A helical surface that mixes acidic side chains with small, aromatic and aliphatic ones sets a binder two tasks: it must cover the nonpolar patches closely while giving the neighbouring charges suitable partners. The surface here belongs to an ArsR-family transcriptional regulator from Acidaminobacter, possibly one domain of it, and the binder is a nanobody. All structures and binding effects described are computed, and none has been measured.

Target: MLATLKSLCDENRLRLFNILMHYELCVCEIEVLLGLSQSNVSRHLGILRNQKLISGAKDGQWVHYKVDERFSEENALLIAYLRQGFEREPVFVEDLEKCKVYKESNLSCQDITSDKGSVEAYIQTRVSGQTGKRI

Starting nanobody: QVQLVESGGGLVQPGGSLRLSCAASRSIDDFSFSGWYRQAPGKERESVASHLSSGKPLYADSVKGRFTISRDNAKNTVYLQMNSLKPEDTAVYYCTTGDRETREESWGQGTQVTVSS

Modelled complex:
Amino acid sequence: MLATLKSLCDENRLRLFNILMHYELCVCEIEVLLGLSQSNVSRHLGILRNQKLISGAKDGQWVHYKVDERFSEENALLIAYLRQGFEREPVFVEDLEKCKVYKESNLSCQDITSDKGSVEAYIQTRVSGQTGKRI
Amino acid sequence: QVQLVESGGGLVQPGGSLRLSCAASRSIDDFSFSGWYRQAPGKERESVASHLSSGKPLYADSVKGRFTISRDNAKNTVYLQMNSLKPEDTAVYYCTTGDRETREESWGQGTQVTVSS
Repeated sequence: MLATLKSLCDENRLRLFNILMHYELCVCEIEVLLGLSQSNVSRHLGILRNQKLISGAKDGQWVHYKVDERFSEENALLIAYLRQGFEREPVFVEDLEKCKVYKESNLSCQDITSDKGSVEAYIQTRVSGQTGKRI
Repeated sequence: QVQLVESGGGLVQPGGSLRLSCAASRSIDDFSFSGWYRQAPGKERESVASHLSSGKPLYADSVKGRFTISRDNAKNTVYLQMNSLKPEDTAVYYCTTGDRETREESWGQGTQVTVSS
């Protein structure tokens, strides 16, 4: 129990865990969606993977991450608690809005590797337009 | 501020075609994206097609293969060619842009597209 709670005791790691509760994502996608460096994302993924909160599967040259199915089953009450908390806080809500924009636009890991800046700009602009006051 | 003027909407039978135009008051190169959203009655807005700042086109799965987005940089105009139209394409279509620097999203007033037999 303590190691599991410690592995979640970081805001950016909670943001990462939240989006992986909803989507299966590669490192490049997580970087873009959360606005974090590759090294920062890899470190947080390592912490969560070492404690078996998430699992990764290689698909070609990409590893795709999601919340571990066994972890979800064994910790259903913790997952329910976290989900309610995430839904109430703006930073986690905005992260999921970025994910929704990304998925609705049919963007992929290939699009990010080809032109990361354009993908980042698109997502950031679309989310800002949706979450800010509109004319 | 960016002014966007849409045109080309109308009534068309299933299987028909329409071409939407959106004239922008500034260079398309000033935008992180430009493109088209639509909203059907009682539904949320959805992205239809966009150009990224790189010029790469993105399409919603529901329109891929039927719609083509293009642009004319000299005229600061974005186009949406809509072919093989279906009743489910009925919506108000909005031209949208995102400012590269301010991140503000601008929308036109919309143009009605109705596909009905």

Numbering is sequential along each chain and follows no antibody scheme. Substitutions are always in the binder, and each mutant is built on and compared with the reference, the best design so far. At the start, CDR2 lies along target L107, D111, D115, S118 and Y122, CDR1 covers the helix from A121 to R126, and binder Y37 and E105 both meet target R126.

S50M/S53P changes two CDR2 serines: S50 grazes target Y122, and S53 hydrogen-bonds to target S118. The mutant ranks about the same and is not kept. M50 still only brushes Y122, while P53 rests against S118 without the hydrogen bond. New contacts elsewhere, including binder Y37 bonding to target Y122, may offset that loss.

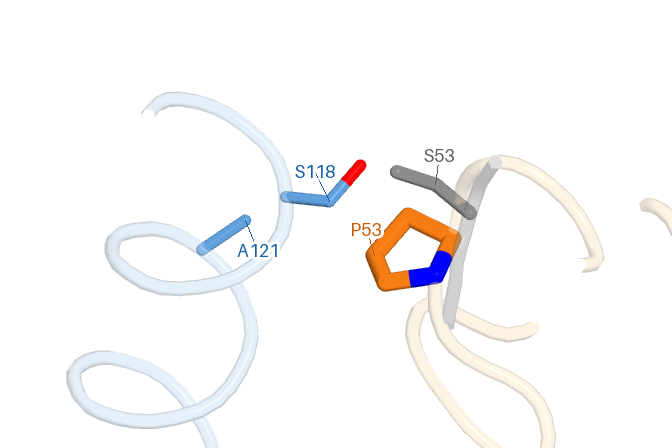
S53P beside target S118 and A121, with the old side chain gray, the new one orange and target residues blue. In every panel, a dashed line is a polar contact in that particular model; the text goes by what most predictions agree on, which may be fewer bonds.

K56R replaces a CDR2 lysine that packs against target D111 and forms a salt bridge with it. Predicted binding is stronger, and this becomes the reference. Arginine keeps both interactions, and binder R103 gains packing on target T125. The broad guanidinium group, with its additional hydrogen-bond donors, plausibly suits the carboxylate better.

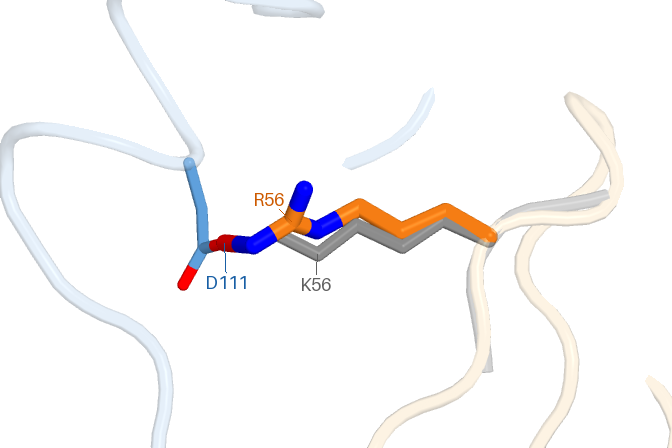
K56R beside target D111.

In S54D/R103N, the CDR2 serine hydrogen-bonds to target D115 and, through backbone, to S118; the CDR3 arginine bonds to target Q124 and lies against Q124 and T125. The mutant ranks far worse, with no reliable pose. Placing a carboxylate next to D115 probably causes repulsion, though the loss of arginine may also contribute.

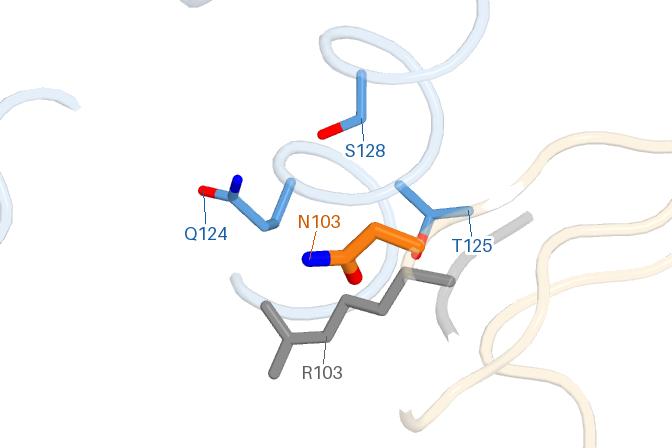
R103N with target Q124, T125 and S128.

G98V/E105Q alters CDR3, where G98 scarcely reaches target T125 and E105 packs and forms a salt bridge with target R126. The pair ranks better and is carried forward. The pose shifts: V98 sits on target A121, and Q105 packs and hydrogen-bonds with T125. Binder F33 and Y37 give up contacts with R126 and gain packing on A121 and T125, respectively. Covering this part of the helix seems to outweigh the salt bridge, but neither substitution can be credited alone.

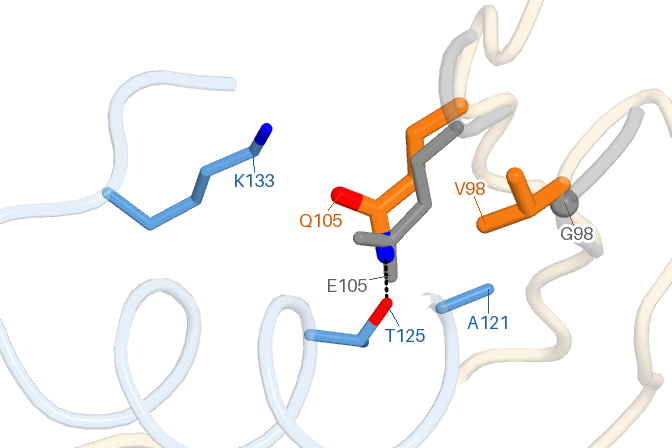
G98V/E105Q with target A121, T125 and K133, the old binder laid onto the new pose.

R56N/Q105D acts at both ends of the site. R56 pairs with target D111 and bonds to the backbone of N106, while Q105 holds target T125. Predicted binding is much weaker. The pose moves again, leaving N56 barely in reach of target S118 and D105 in a salt bridge with R126. Regaining that ion pair apparently cannot repay the lost contacts at D111, A121 and T125.

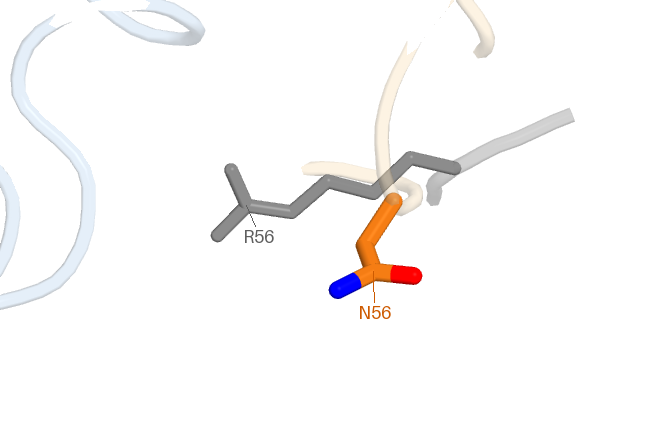
R56N, with the old binder laid onto the new pose and no target residue near enough to draw.

L52S shortens a CDR2 leucine that packs against target D111 and Y122. This one substitution ranks far worse, and no dependable pose emerges. Serine probably leaves the aromatic ring poorly covered and puts a hydroxyl where nonpolar bulk is needed.

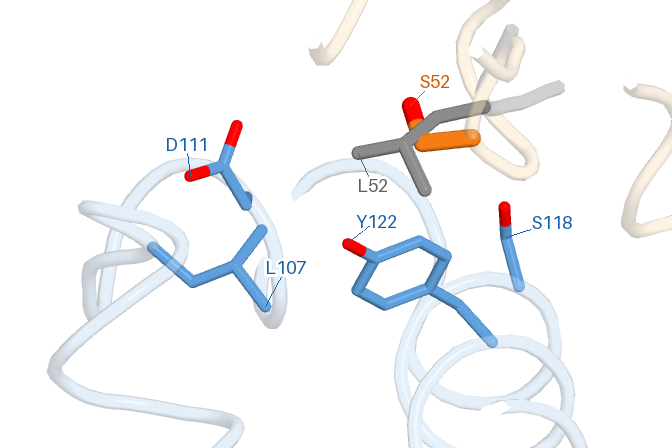
L52S laid onto the earlier pose, with target L107, D111, S118 and Y122.

S32Y/S50M/V98I enlarges three residues: S32, which has a backbone hydrogen bond to target S118; S50, now against target Y122; and V98, against target A121. The mutant ranks worse. Y32 keeps its bond and spreads over target G117, S118 and A121, and M50 stays on Y122. However, I98 only skims A121 and T125, and binder Q105 loses its hydrogen bond. Crowding near A121 is possible, but the three effects cannot be separated.

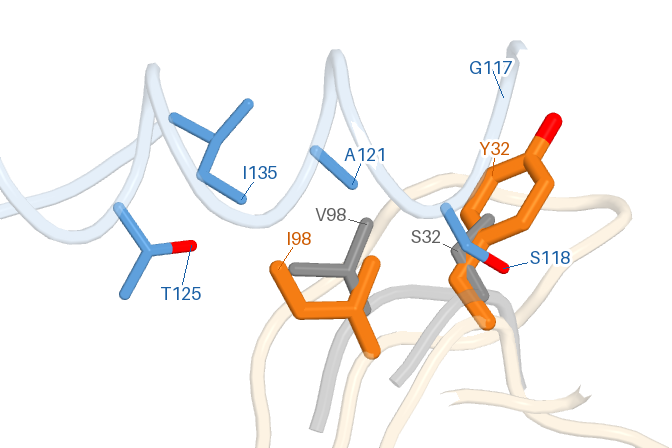
S32Y and V98I with target G117, S118, A121, T125 and I135.

F33L/L52H/L58I reshapes the residues around target Y122. All three touch it, with F33 also on target A121 and T125, L52 on D111, and L58 on L107. Predicted binding is far weaker, and the model cannot place the binder with confidence. Given the L52S result, polar histidine is a likely cause, although either companion could add to the damage.

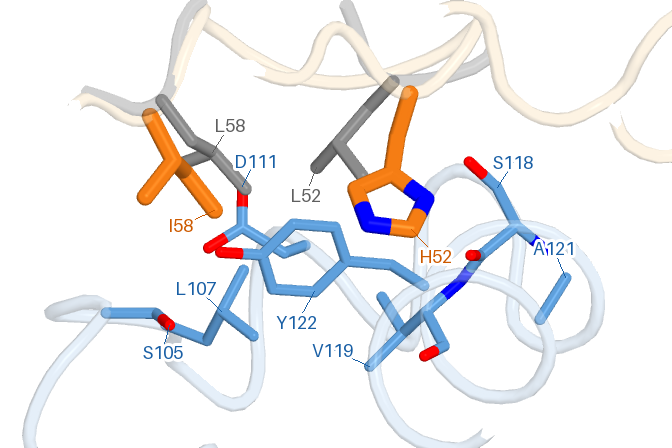
L52H and L58I laid onto the earlier pose, with target residues including L107, D111, S118 and Y122.

R100Q neutralizes a CDR3 arginine that forms a salt bridge with target D115. It ranks worse. Glutamine hardly touches D115, and binder L52 loses its packing on target D111. A positive charge near this acidic stretch appears useful.

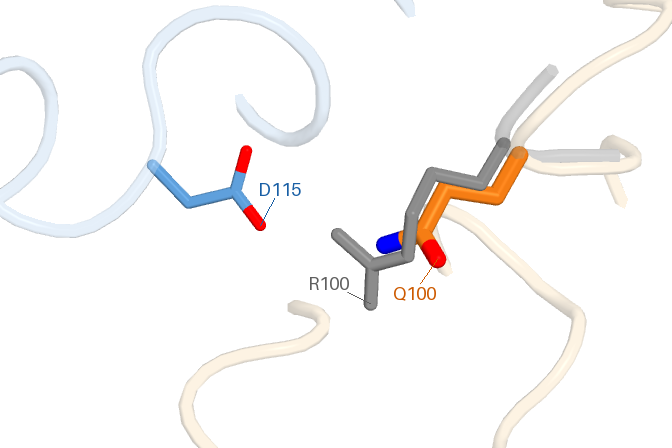
R100Q beside target D115.

F33Y/R56M adds a hydroxyl to the ring lying on target A121, Y122 and T125, and replaces the arginine that engages D111 and N106. The result ranks much worse and lacks a credible pose. Methionine cannot pair with D111, and the hydroxyl may be awkward to bury; either could be responsible.

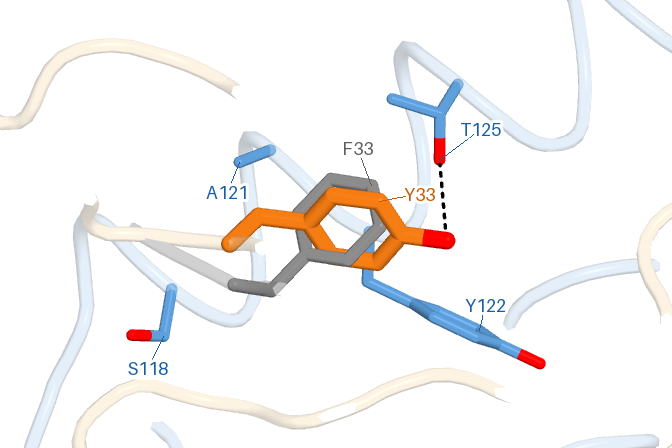
F33Y with target S118, A121, Y122 and T125.

S53Y/R100Y swaps out two partners of target D115: S53, which now hydrogen-bonds to it and has a backbone bond to S118, and R100, which forms a salt bridge. Predicted binding is again far weaker, without a trustworthy pose. Two bulky rings may not fit around the aspartate, and neither supplies a charge.

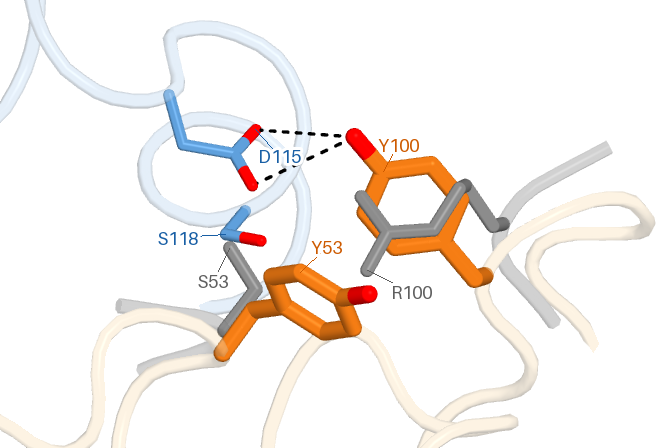
S53Y/R100Y with target D115 and S118.

L52Y puts an aromatic ring in place of the leucine on target D111 and Y122. It ranks far worse, and the binder finds no convincing placement. Since both a smaller and a larger residue fare badly, this space seems to call for leucine's size as well as its nonpolar character.

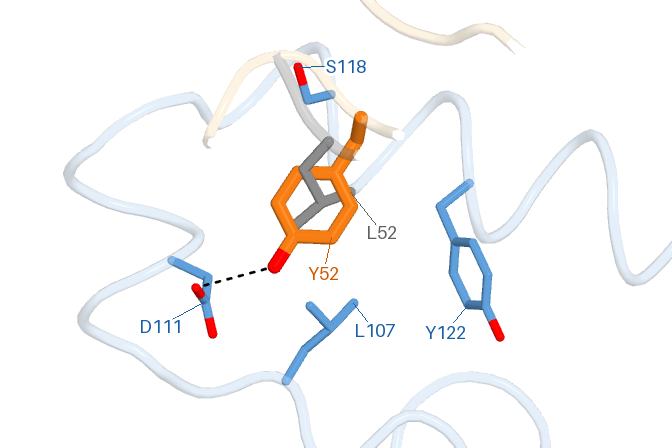
L52Y with target L107, D111, S118 and Y122.

L52R/R100E/R103S changes the same leucine, the arginine paired with target D115, and R103, which has no steady contact in this reference. The mutant ranks far worse, with its pose unresolved. A charge in the leucine's packing site and a glutamate facing D115 are both plausible liabilities.

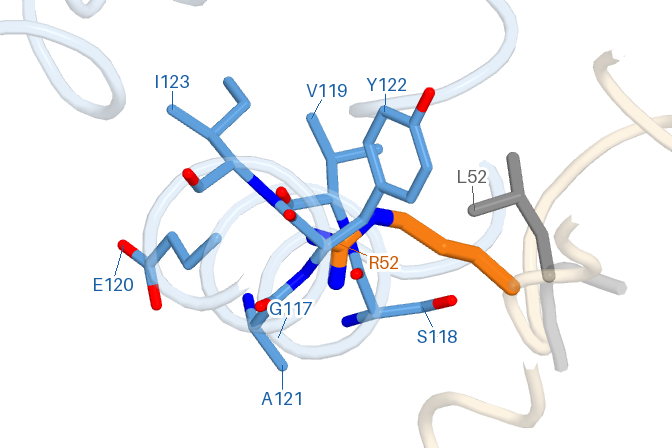
L52R laid onto the earlier pose, with target residues G117 through I123.

Q105M replaces the glutamine that packs and hydrogen-bonds with target T125. Predicted binding is weaker. Methionine keeps the packing without the bond, while binder V98 loses contact with target A121 and binder L52 with D111. The amide may help seat the binder in this reference.

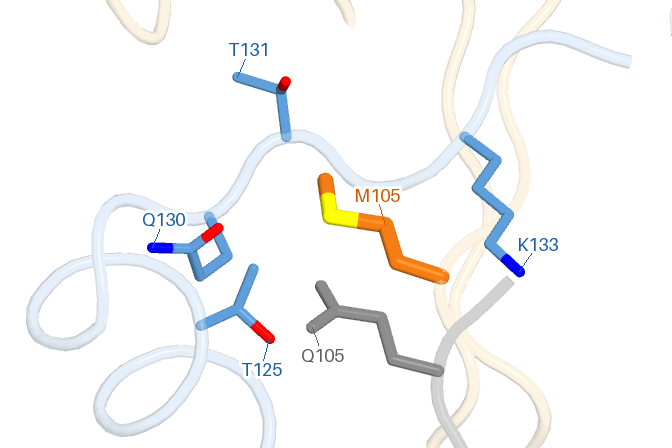
Q105M with target T125, Q130, T131 and K133.

S32Y/F33V redistributes bulk in CDR1, where S32 has its backbone bond to target S118 and F33 covers target A121, Y122 and T125. It ranks better and becomes the reference. Y32 retains the bond and lies across target D115, G117, S118 and A121, while V33 stays on A121 and Y122. Binder Y37 trades packing on T125 for a bond to its backbone, and binder Q105 loses its hydrogen bond. Y32 also appeared in a mutant that ranked worse, so context seems to matter: a smaller neighbour may let the ring settle onto the helix.

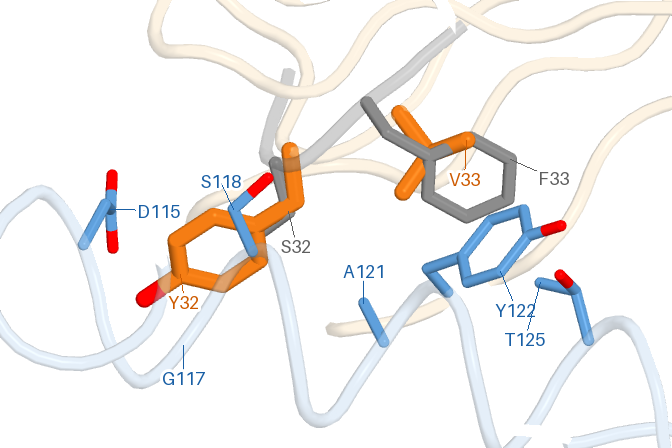
S32Y/F33V with target D115, G117, S118, A121, Y122 and T125.

S34T/P57I/R100K changes two residues with no steady target contact, along with the arginine paired with target D115. Predicted binding is stronger, and all three are kept. None of the new side chains holds a steady contact, so the salt bridge is dispensable here, although lysine preserves the charge. Binder Y37, L52 and S54 gain packing on target T125, L107 and D115, respectively, while backbone hydrogen bonds involving binder Y32, S53 and R56 disappear. The contacts do not clearly explain the gain, which may come from altered loop shape.

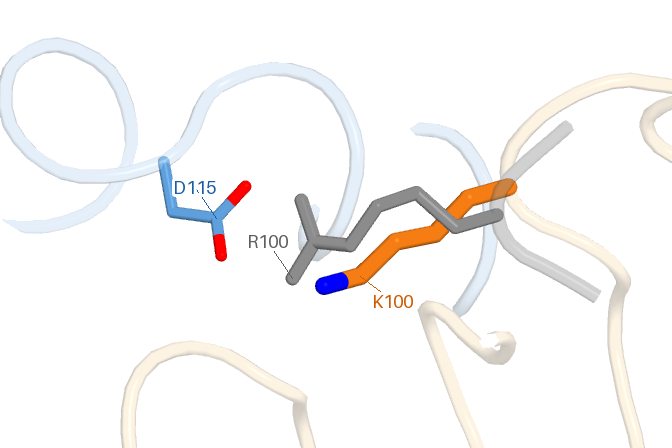
R100K beside target D115.

Y32D/S50R introduces charges where Y32 covers target G117, S118 and A121 and S50 touches target Y122. The mutant ranks much worse and yields no reliable pose. Aspartate removes the ring and brings negative charge near target D115, while arginine may be too large for serine's place.

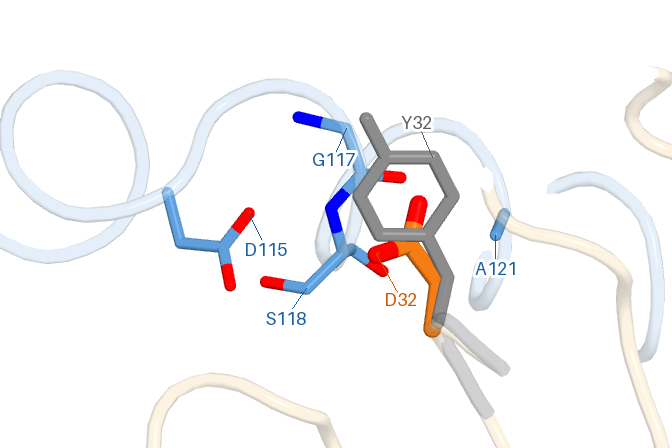
Y32D laid onto the earlier pose, with target D115, G117, S118 and A121.

L52Q/Q105N replaces the leucine now lying on target L107, S118 and Y122, and shortens the glutamine resting on target T125. Predicted binding is weaker. Q52 stays on Y122 and bonds to the S118 backbone but loses L107; N105 leaves T125 to bond with target S128. The new hydrogen bonds apparently do not make up for the lost packing.

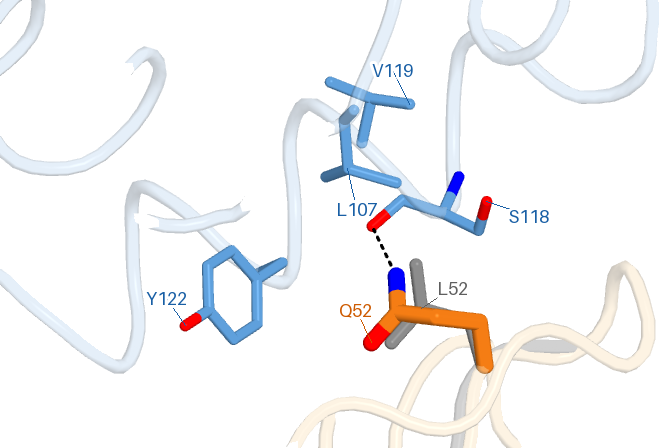
L52Q with target L107, S118, V119 and Y122.

The best design overall is the reference carrying S32Y/F33V/S34T/K56R/P57I/G98V/R100K/E105Q. It ranks far better than the start, and its interface is predicted with confidence.

Final nanobody: QVQLVESGGGLVQPGGSLRLSCAASRSIDDFYVTGWYRQAPGKERESVASHLSSGRILYADSVKGRFTISRDNAKNTVYLQMNSLKPEDTAVYYCTTVDKETREQSWGQGTQVTVSS

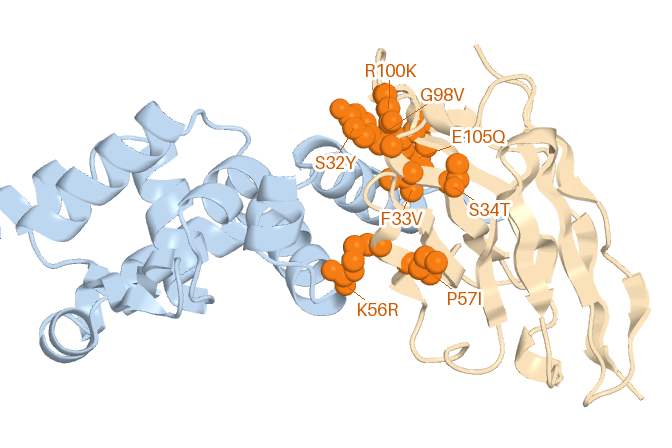
The final complex, with the target pale blue, the binder pale orange and side chains that differ from the start as orange spheres.

The predictions favor a closely fitted nonpolar cover over target L107 and Y122, supplied by binder L52 and L58 with a small S50 alongside. Leucine at 52 is the clearest requirement, since every mutant replacing it ranks worse. Along the target helix from G117 to T125, they favor the combination of an aromatic Y32, compact V33 and V98, and a neutral Q105. The framework extends this surface, with binder Y37 on target T125 and G129, W107 on G129, and Q39 and Y94 on I135.

At the acidic edge, the predictions favor binder R56 against target D111, small hydroxyl side chains at 53 and 54 beside target D115, and a positive residue at 100, even without a steady salt bridge. Binder R103 pairs with target E120 in the final model. They argue against carboxylates or bulky rings at binder positions 53, 54 and 100 where these were tried, against removing the charge at 56, and against pursuing a salt bridge to target R126 at the expense of helix packing. Those warnings come from combined substitutions, so they are less certain than the preference for leucine at 52.